The starting design was a 63-residue minibinder with three helices, modelled against the ribosome maturation factor RimM from a Bacillota bacterium. Its first two helices lay across strands and loops near the end of the target chain.

Target sequence: MKGTRAWVVIGEITKPHGVRGAVRVLPHTDYPQRFDSLSEVYLGTDDDPEPKQMSFSLLGWQKDQLICRLGGVDSRDAAEKLRGKLLMVPREEAVPLPEGYYYIFDLVGLAVHTEDGEYLGRLKEVLQPGANDVYIVEAADGSGEILLPAIKEVILDVNLREGRMLVRLLPGLLEEE

Starting binder: MSREEAFEEISRPLLRLFRKTGNKEFKENFVIFLANWGSFSEEEYEELYSLFVEARREYLRRR

The two are predicted to dock like this:
Amino acid sequence: MKGTRAWVVIGEITKPHGVRGAVRVLPHTDYPQRFDSLSEVYLGTDDDPEPKQMSFSLLGWQKDQLICRLGGVDSRDAAEKLRGKLLMVPREEAVPLPEGYYYIFDLVGLAVHTEDGEYLGRLKEVLQPGANDVYIVEAADGSGEILLPAIKEVILDVNLREGRMLVRLLPGLLEEE
Amino acid sequence: MSREEAFEEISRPLLRLFRKTGNKEFKENFVIFLANWGSFSEEEYEELYSLFVEARREYLRRR
Repeated sequence: MKGTRAWVVIGEITKPHGVRGAVRVLPHTDYPQRFDSLSEVYLGTDDDPEPKQMSFSLLGWQKDQLICRLGGVDSRDAAEKLRGKLLMVPREEAVPLPEGYYYIFDLVGLAVHTEDGEYLGRLKEVLQPGANDVYIVEAADGSGEILLPAIKEVILDVNLREGRMLVRLLPGLLEEE
Repeated sequence: MSREEAFEEISRPLLRLFRKTGNKEFKENFVIFLANWGSFSEEEYEELYSLFVEARREYLRRR
């Protein structure tokens, strides 16, 4: 029986690296060492029901991006065609991360509450601008987006089992009258 | 500019403008401020303030 597998994104190809088909990958986790033992991935897009399996080799790092080789990708032209493609694994093959580290796919959808118990909304997106990640919460009251820096002063707890994130709102994070 | 000054001169005005207008450039500047929360030097806060002033001026010019 062909099972329908749940796919989770662990990285995104951002551009070619060099002329022999290597690519740069932005990891979708704050624990990029997860990729040290990875030997295969699935390549696809957000809505792809059957991403393509490919061998994977980590070649190195530059700051916040991996330098990787994918099987069968042997030229810069071939690598260029992969720009924007996602690296995925089946959900059951997403290895656990050390405590305090998360995949983006585990964070999206969490119910975000303040220390006082106020429900802010659901985490919609994680931006990775370089220094701190920025969490975007879709406000439950329809007021738009709440943007939070992913720092220990603000992100107090993440409980994946309960589907909750506890935050502290520092001055300047919400508009106050 | 100190971090306390940046909070009053950049963060609060940027958030208000982003919320009020939905303008992408204000959101991007606010993201930069958050991405560097507590790590910018006083000179870097001055540079961010200049970016904010230019973004606000450009927005008002188009009204």

Below, positions up to 63 belong to the binder and those above 100 to the target. Helix 1 ran along target P171 to E175 and reached S143, E145 and L147. Helix 2 covered L127, P129, N132, V134, L147 and P149, with K27 forming a salt bridge to E145. In the following loop, W37 rested on I151, L170 and L173. All structures and outcomes here came from prediction, and none was measured in a lab. Each trial was compared with the best design so far, called the template.

Trial 1 made F18W+R19K in helix 1, where F18 lay against target L147 and R19 hydrogen bonded to the backbone of S143 and E145. Predicted affinity rose, and the variant became the template. W18 covered E145 as well as L147, while K19 kept the E145 backbone bond and leaned on E175. The broader ring may have buried more surface, though neither mutation was tested alone.

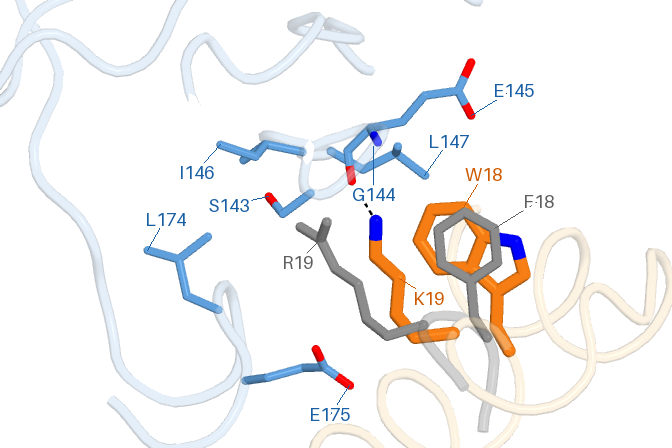
F18W+R19K near target E145, L147 and E175, with old side chains in gray, new ones in orange and target residues in blue. These views use one predicted model apiece and draw its polar contacts as dashes; the discussion ignores those that don't recur across predictions.

In trial 2, F30Y added a hydroxyl to a helix 2 ring that sat on target L147. Predicted affinity stayed about level, so the template was unchanged. Y30 kept that contact and hydrogen bonded to the G172 backbone, a gain perhaps offset by the cost of taking a hydroxyl out of water.

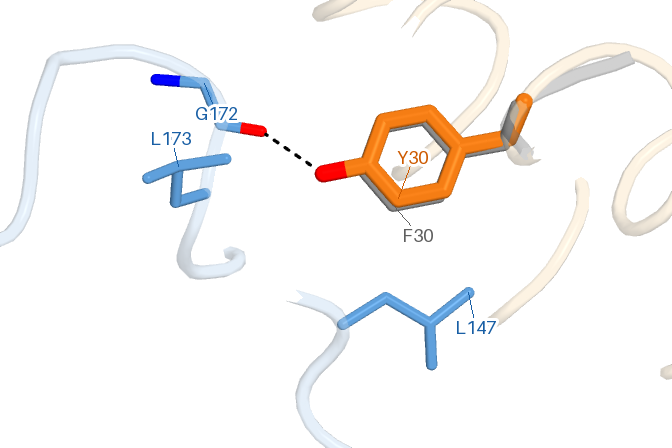
F30Y with target L147, G172 and L173.

Trial 3 tested K19M, replacing the lysine that bonded to the target E145 backbone and touched E175. This was predicted to impair binding and was dropped. M19 only grazed S143, E145 and E175. Methionine has a similar reach but no charge or side-chain hydrogen bond donor, which probably made it a poor match for this acidic patch.

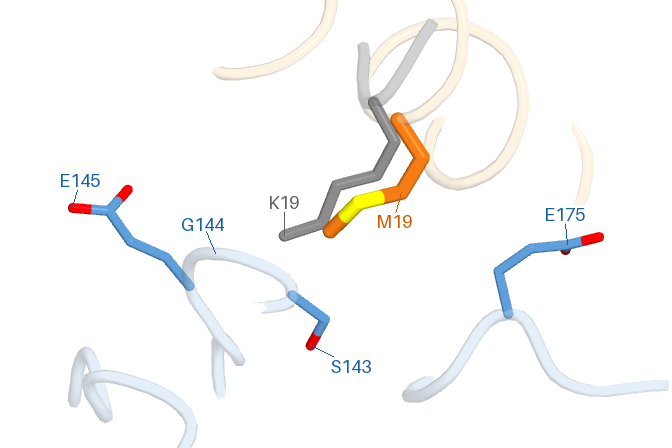
K19M with target S143, E145 and E175.

Trial 4 combined L15Q+V31A+R63P. L15 had rested on target L174 and E175, and V31 on L127 and P129, while R63 had no lasting contact. The modelled interface deteriorated, and the template stood. Q15 retained only E175, A31 hardly reached the target, and P63 stayed clear of it. Reduced hydrophobic packing was a plausible cause, but no single mutation could be blamed.

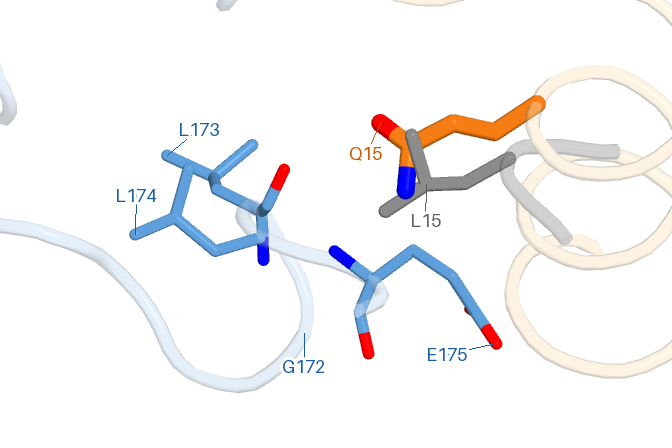
L15Q with target L173, L174 and E175.

A35W was trial 5. This helix 2 alanine sat against target P129, with its backbone hydrogen bonded to N132. Predicted affinity fell sharply, and the variant, which could not be placed reliably on the target, was discarded. Backbone bonds require a close approach, so there was probably no room for a tryptophan.

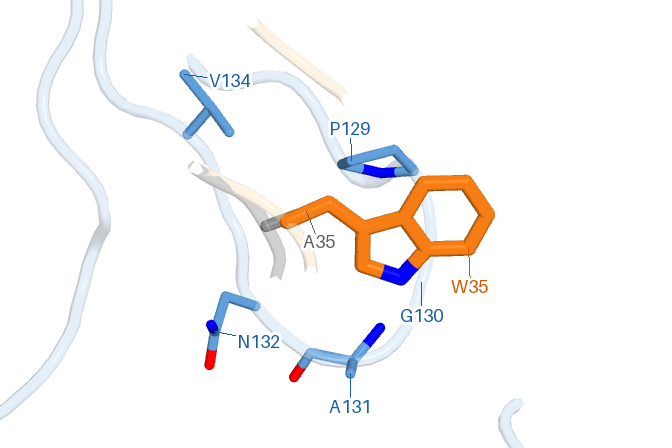
A35W with target P129, G130, A131 and N132.

Trial 6 introduced L15M+R16H+L34N. L15 contacted target L174 and E175, R16 brushed E175, and L34 lay on V134, L147 and P149. The set was predicted to be severely damaging and was not kept. No trustworthy binding mode emerged. A polar asparagine facing that hydrophobic patch was a natural suspect, although the other mutations may have contributed.

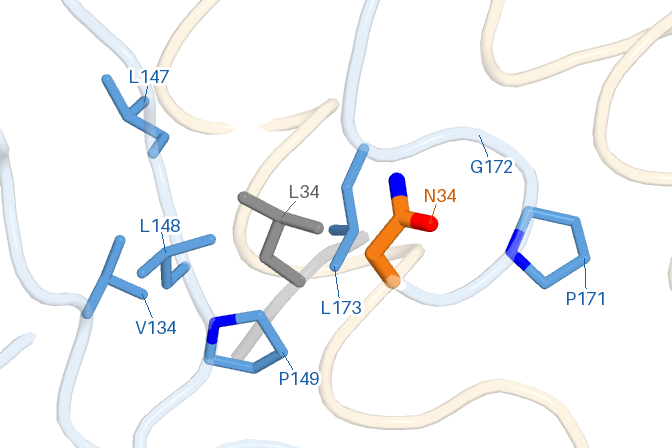
L34N with target V134, L147 and P149, the variant superimposed on the earlier design's pose.

Trial 7 made W37F at the loop residue then touching target I151 and L170. It was predicted to be tolerated, without enough benefit to replace the template. F37 kept both contacts and its backbone bonded to N132, suggesting that the full tryptophan ring was unnecessary.

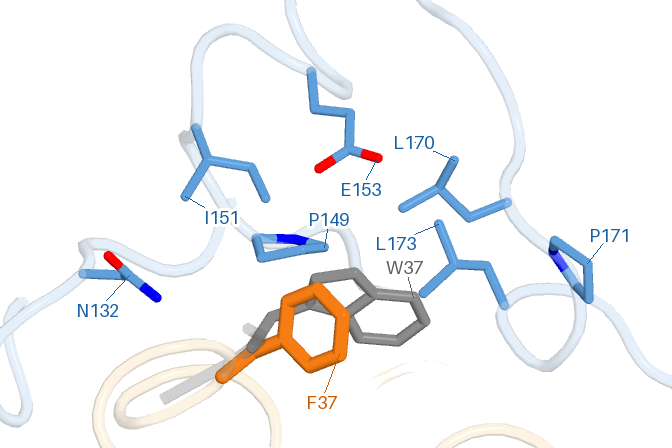
W37F with target N132, I151 and L170.

In trial 8, L15V+K27A+A35Q changed the leucine on target L174 and E175, the lysine paired with E145, and the alanine beside P129 and N132. The modelled interface deteriorated badly, and the mutations were dropped. With no dependable pose, the reasons could only be guessed. Valine had less reach, alanine could not form the salt bridge, and glutamine may have crowded position 35, as tryptophan seemed to.

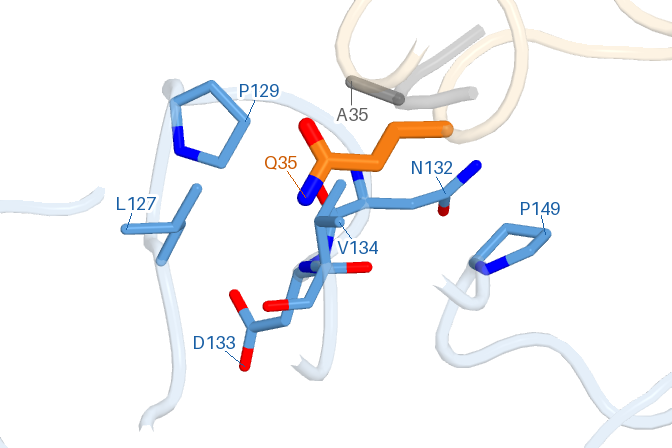
A35Q with target P129, N132 and V134, the variant overlaid on the earlier design's pose.

Trial 9 brought together V31A+G38Q+R61G. V31 touched target L127 and P129, whereas G38 in the loop and R61 in helix 3 had no persistent contacts. The combination was predicted to be advantageous and became the template. Q38 lay against I151 and hydrogen bonded to E153, A31 made only glancing contact, and G61 stayed off the target.

Elsewhere, F7 moved from P171 to L170, E8 met P171, S11 settled against G172, and W37 left L170. The added reach of Q38 was an appealing explanation, but it was not isolated. Since V31A had also been in trial 4, it could evidently accompany either outcome.

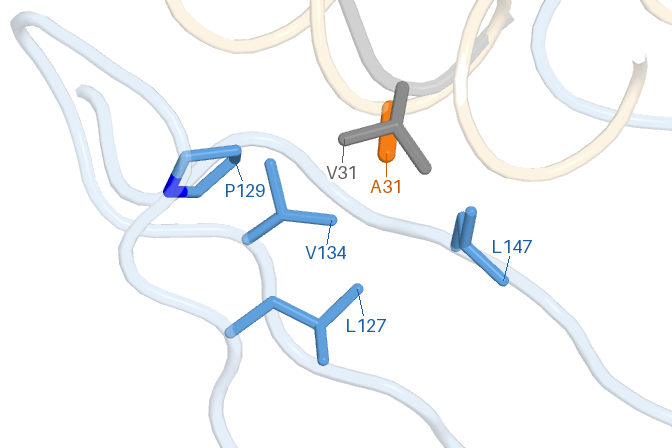
V31A with target L127, P129, V134 and L147.

Trial 10 tried K27E+L34F in helix 2. K27 paired with target E145 and touched L147, while L34 nestled among V134, L147, P149 and L173. Predicted affinity fell steeply, so the template stayed. The model found no convincing placement. Glutamate would be expected to repel E145, and phenylalanine may have overfilled the leucine's space; either could have been enough.

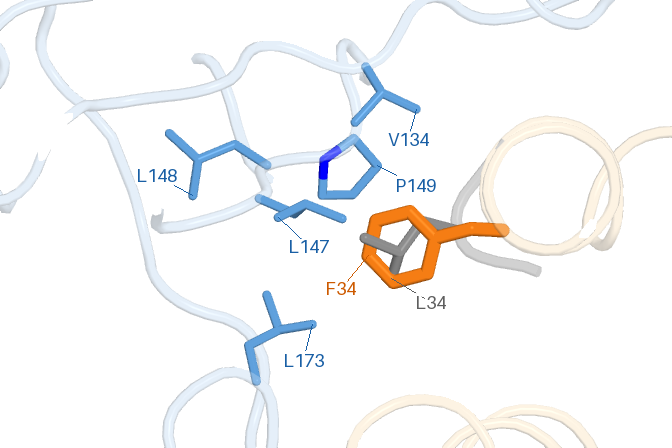
L34F with target V134, L147, P149 and L173.

Trial 11 was L15H+A31P+I32A. L15 lay on target L174 and E175, A31 skimmed L127, P129, V134 and L147, and I32 just reached P129. These mutations were predicted to impair binding greatly and were set aside. The complex was too uncertain to yield contacts. Proline lacks the backbone NH needed within a helix and may have distorted helix 2, with the more polar H15 a possible further burden.

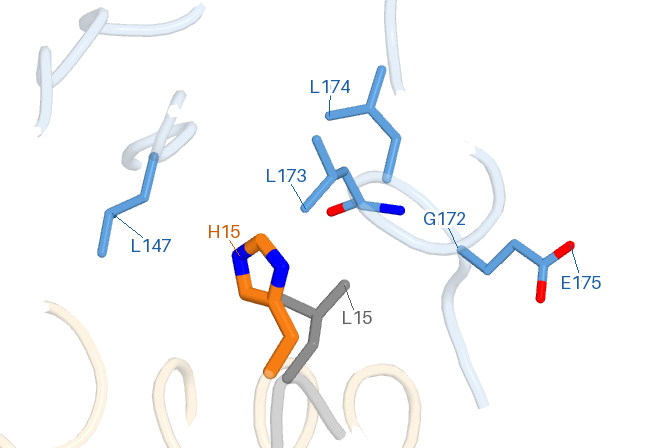
L15H with target L173, L174 and E175.

Trial 12 paired K19R+N36I. K19 bonded to the target E145 backbone and touched E175, and N36 bonded to the A131 backbone. The modelled interface deteriorated, leaving the template in place. R19 reproduced the lysine's contacts, but I36 merely brushed A131. R12 also lost its G172 contact and E176 salt bridge, and A35 lost G130. This pointed tentatively to N36I, since isoleucine cannot donate the asparagine's hydrogen bond.

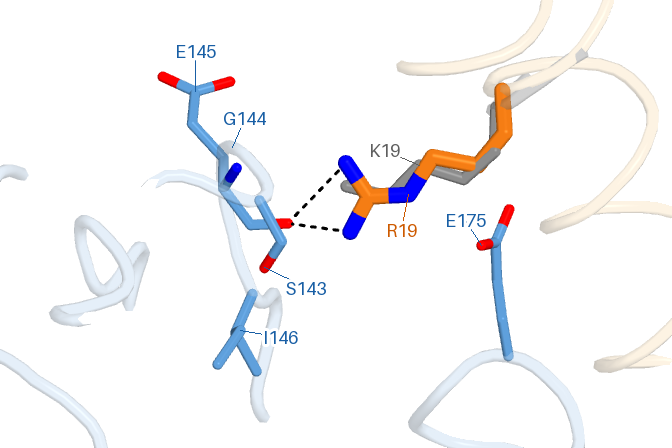
K19R with target S143, E145 and E175.

In trial 13, L15Q+I32T made polar replacements for the leucine on target L174 and E175 and the isoleucine grazing P129. Predicted affinity fell, and neither was kept. Q15 held both contacts and added a bond to the L173 backbone, while T32 still grazed P129. Along helix 1, F7 exchanged L170 for G172, S11 lost its packing on G172, and R12 its packing on E176. The new bond apparently did not compensate for those shifts or for the lost hydrophobicity.

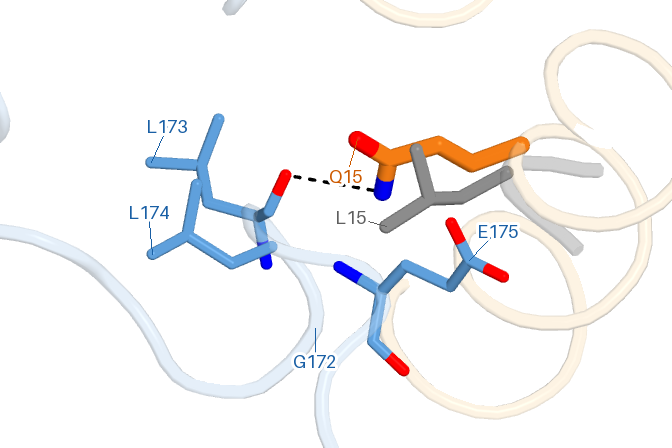
L15Q with target G172, L173, L174 and E175.

Trial 14 made S11D+F30I. S11 touched target G172 and hydrogen bonded to its backbone, and F30 rested on L147. The pair was predicted to be highly damaging and was discarded. D11 scarcely met G172 or L173, although I30 still reached L147. Nearby, F7 moved from L170 to P171 and G172, W37 regained L170, and E8 and R12 lost P171 and G172 respectively. Aspartate cannot donate to a backbone carbonyl and may have been unwelcome near the acidic tail, but losing the F30 ring could also have mattered.

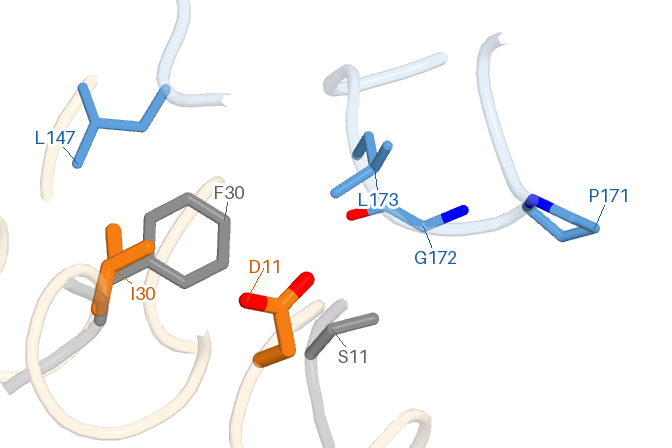
S11D+F30I with target L147, P171, G172 and L173.

Trial 15 tested W37Q, where the tryptophan now rested only on target I151. This was predicted to improve binding, and it became the template. Q37 just brushed P149, F7 shifted from L170 to G172, E8 left P171, and S11 lost its G172 backbone bond. These contacts did not explain the gain. Possibly a flexible polar residue suited a loop position where the ring had little left to cover.

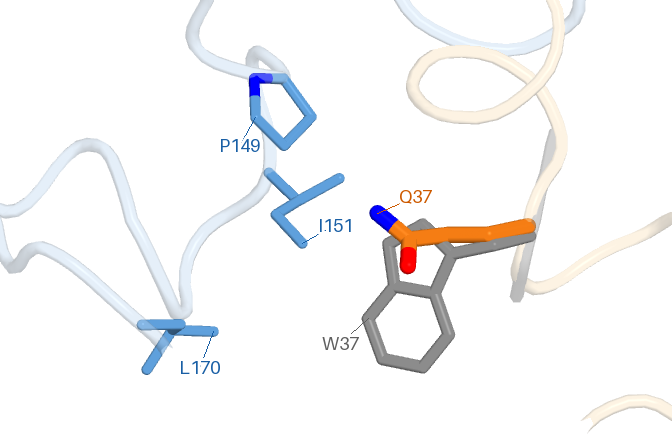
W37Q with target P149, I151 and L170.

Trial 16 applied F30Y to this template, in which F30 still lay on target L147. Predicted affinity fell, so phenylalanine stayed. Y30 again touched L147 and bonded to the G172 backbone, and L34 gained V134, but the R12 salt bridge to E176 disappeared. A mutation that was neutral in trial 2 thus appeared to depend on its surroundings, and in neither setting did the extra bond pay off.

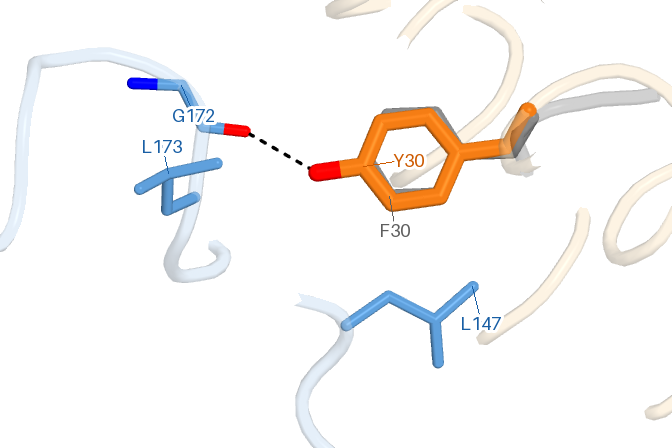
F30Y with target L147, G172 and L173.

Trial 17 combined K27R+Q38N. K27 paired with target E145 and lay across L147, while Q38 rested on I151. The modelled interface deteriorated, and the template was retained. R27 kept the salt bridge but lost L147, and the shorter N38 hardly reached I151. Both swaps preserved the type of chemistry, so side-chain length and shape probably mattered at one or both sites.

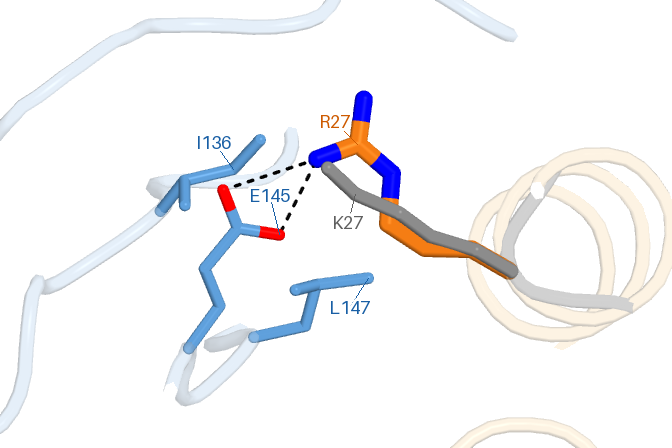
K27R with target I136, E145 and L147.

Trial 18 used L15Q+F30Y+S50E. L15 contacted target L174 and E175, F30 contacted L147, and S50 in helix 3 had no regular partner. The set was predicted to impair binding and was not carried forward. Q15 traded its packing for a bond to the L173 backbone, Y30 stayed on L147, E50 remained off the target, and L34 gained V134. F30Y alone had already set this template back, so the cost of L15Q was uncertain.

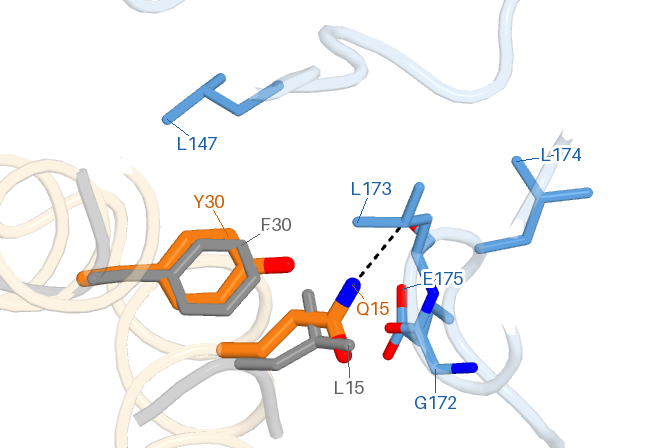
L15Q+F30Y with target L147, G172, L173, L174 and E175.

Trial 19 placed E4P early in helix 1, at a residue with no sustained target contact. Predicted affinity fell by a large margin, and the template stood. P4 did not engage the target either, and the only contact change, L34 gaining V134, did not account for the loss. Proline may have disturbed the start of the helix that presented F7, R12 and L15.

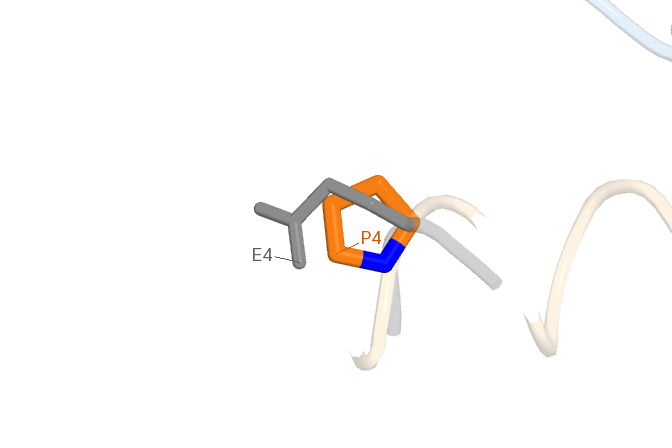
E4P, with the old binder superimposed on the new pose and no target residue near enough to be drawn.

The best design overall was the one from trial 15, carrying F18W+R19K+V31A+W37Q+G38Q+R61G. Its interface was modelled with confidence, and it was predicted to bind far better than the start.

Final binder: MSREEAFEEISRPLLRLWKKTGNKEFKENFAIFLANQQSFSEEEYEELYSLFVEARREYLGRR

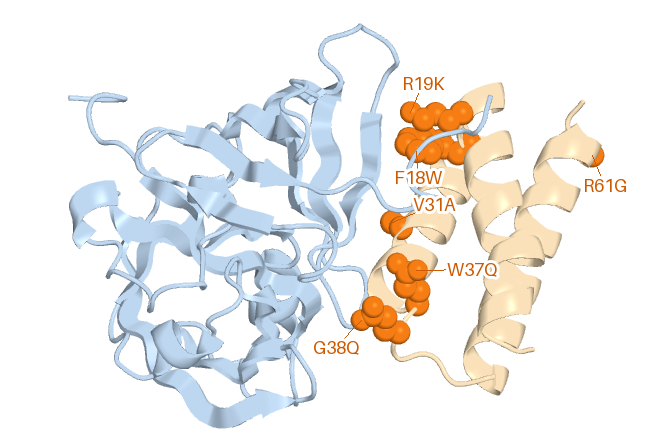
The final complex, with the target in pale blue, the binder in pale orange and side chains that differ from the start as orange spheres.

Taken together, the predictions favored hydrophobic cover for target L147 from binder W18, F30 and L34, with L34 also reaching P149 and L173. They favored leucine at 15 against L174 and E175, and F7 lay on G172 in the best design. Every replacement of L15 or L34 fared worse, though always alongside other mutations. Around this core, the preferred designs met the target's acidic residues with positive side chains: K27 at E145, K19 between the E145 backbone and E175, and R12 at E176.

At the target loop from P129 to N132, the models favored a small residue at 35, allowing backbone hydrogen bonds, and an asparagine at 36 to bond with A131. Glutamine suited the binder's loop, with Q38 reaching I151 and Q37 needing little contact. The changes to avoid, on these predictions, were bulk at 35, methionine at 19, tyrosine at 30 in the final setting, and proline within the binding helices, even at a position off the interface. Evidence from combined mutations also argued against acids at 11 or 27 and against trading hydrophobic packing for an extra hydrogen bond.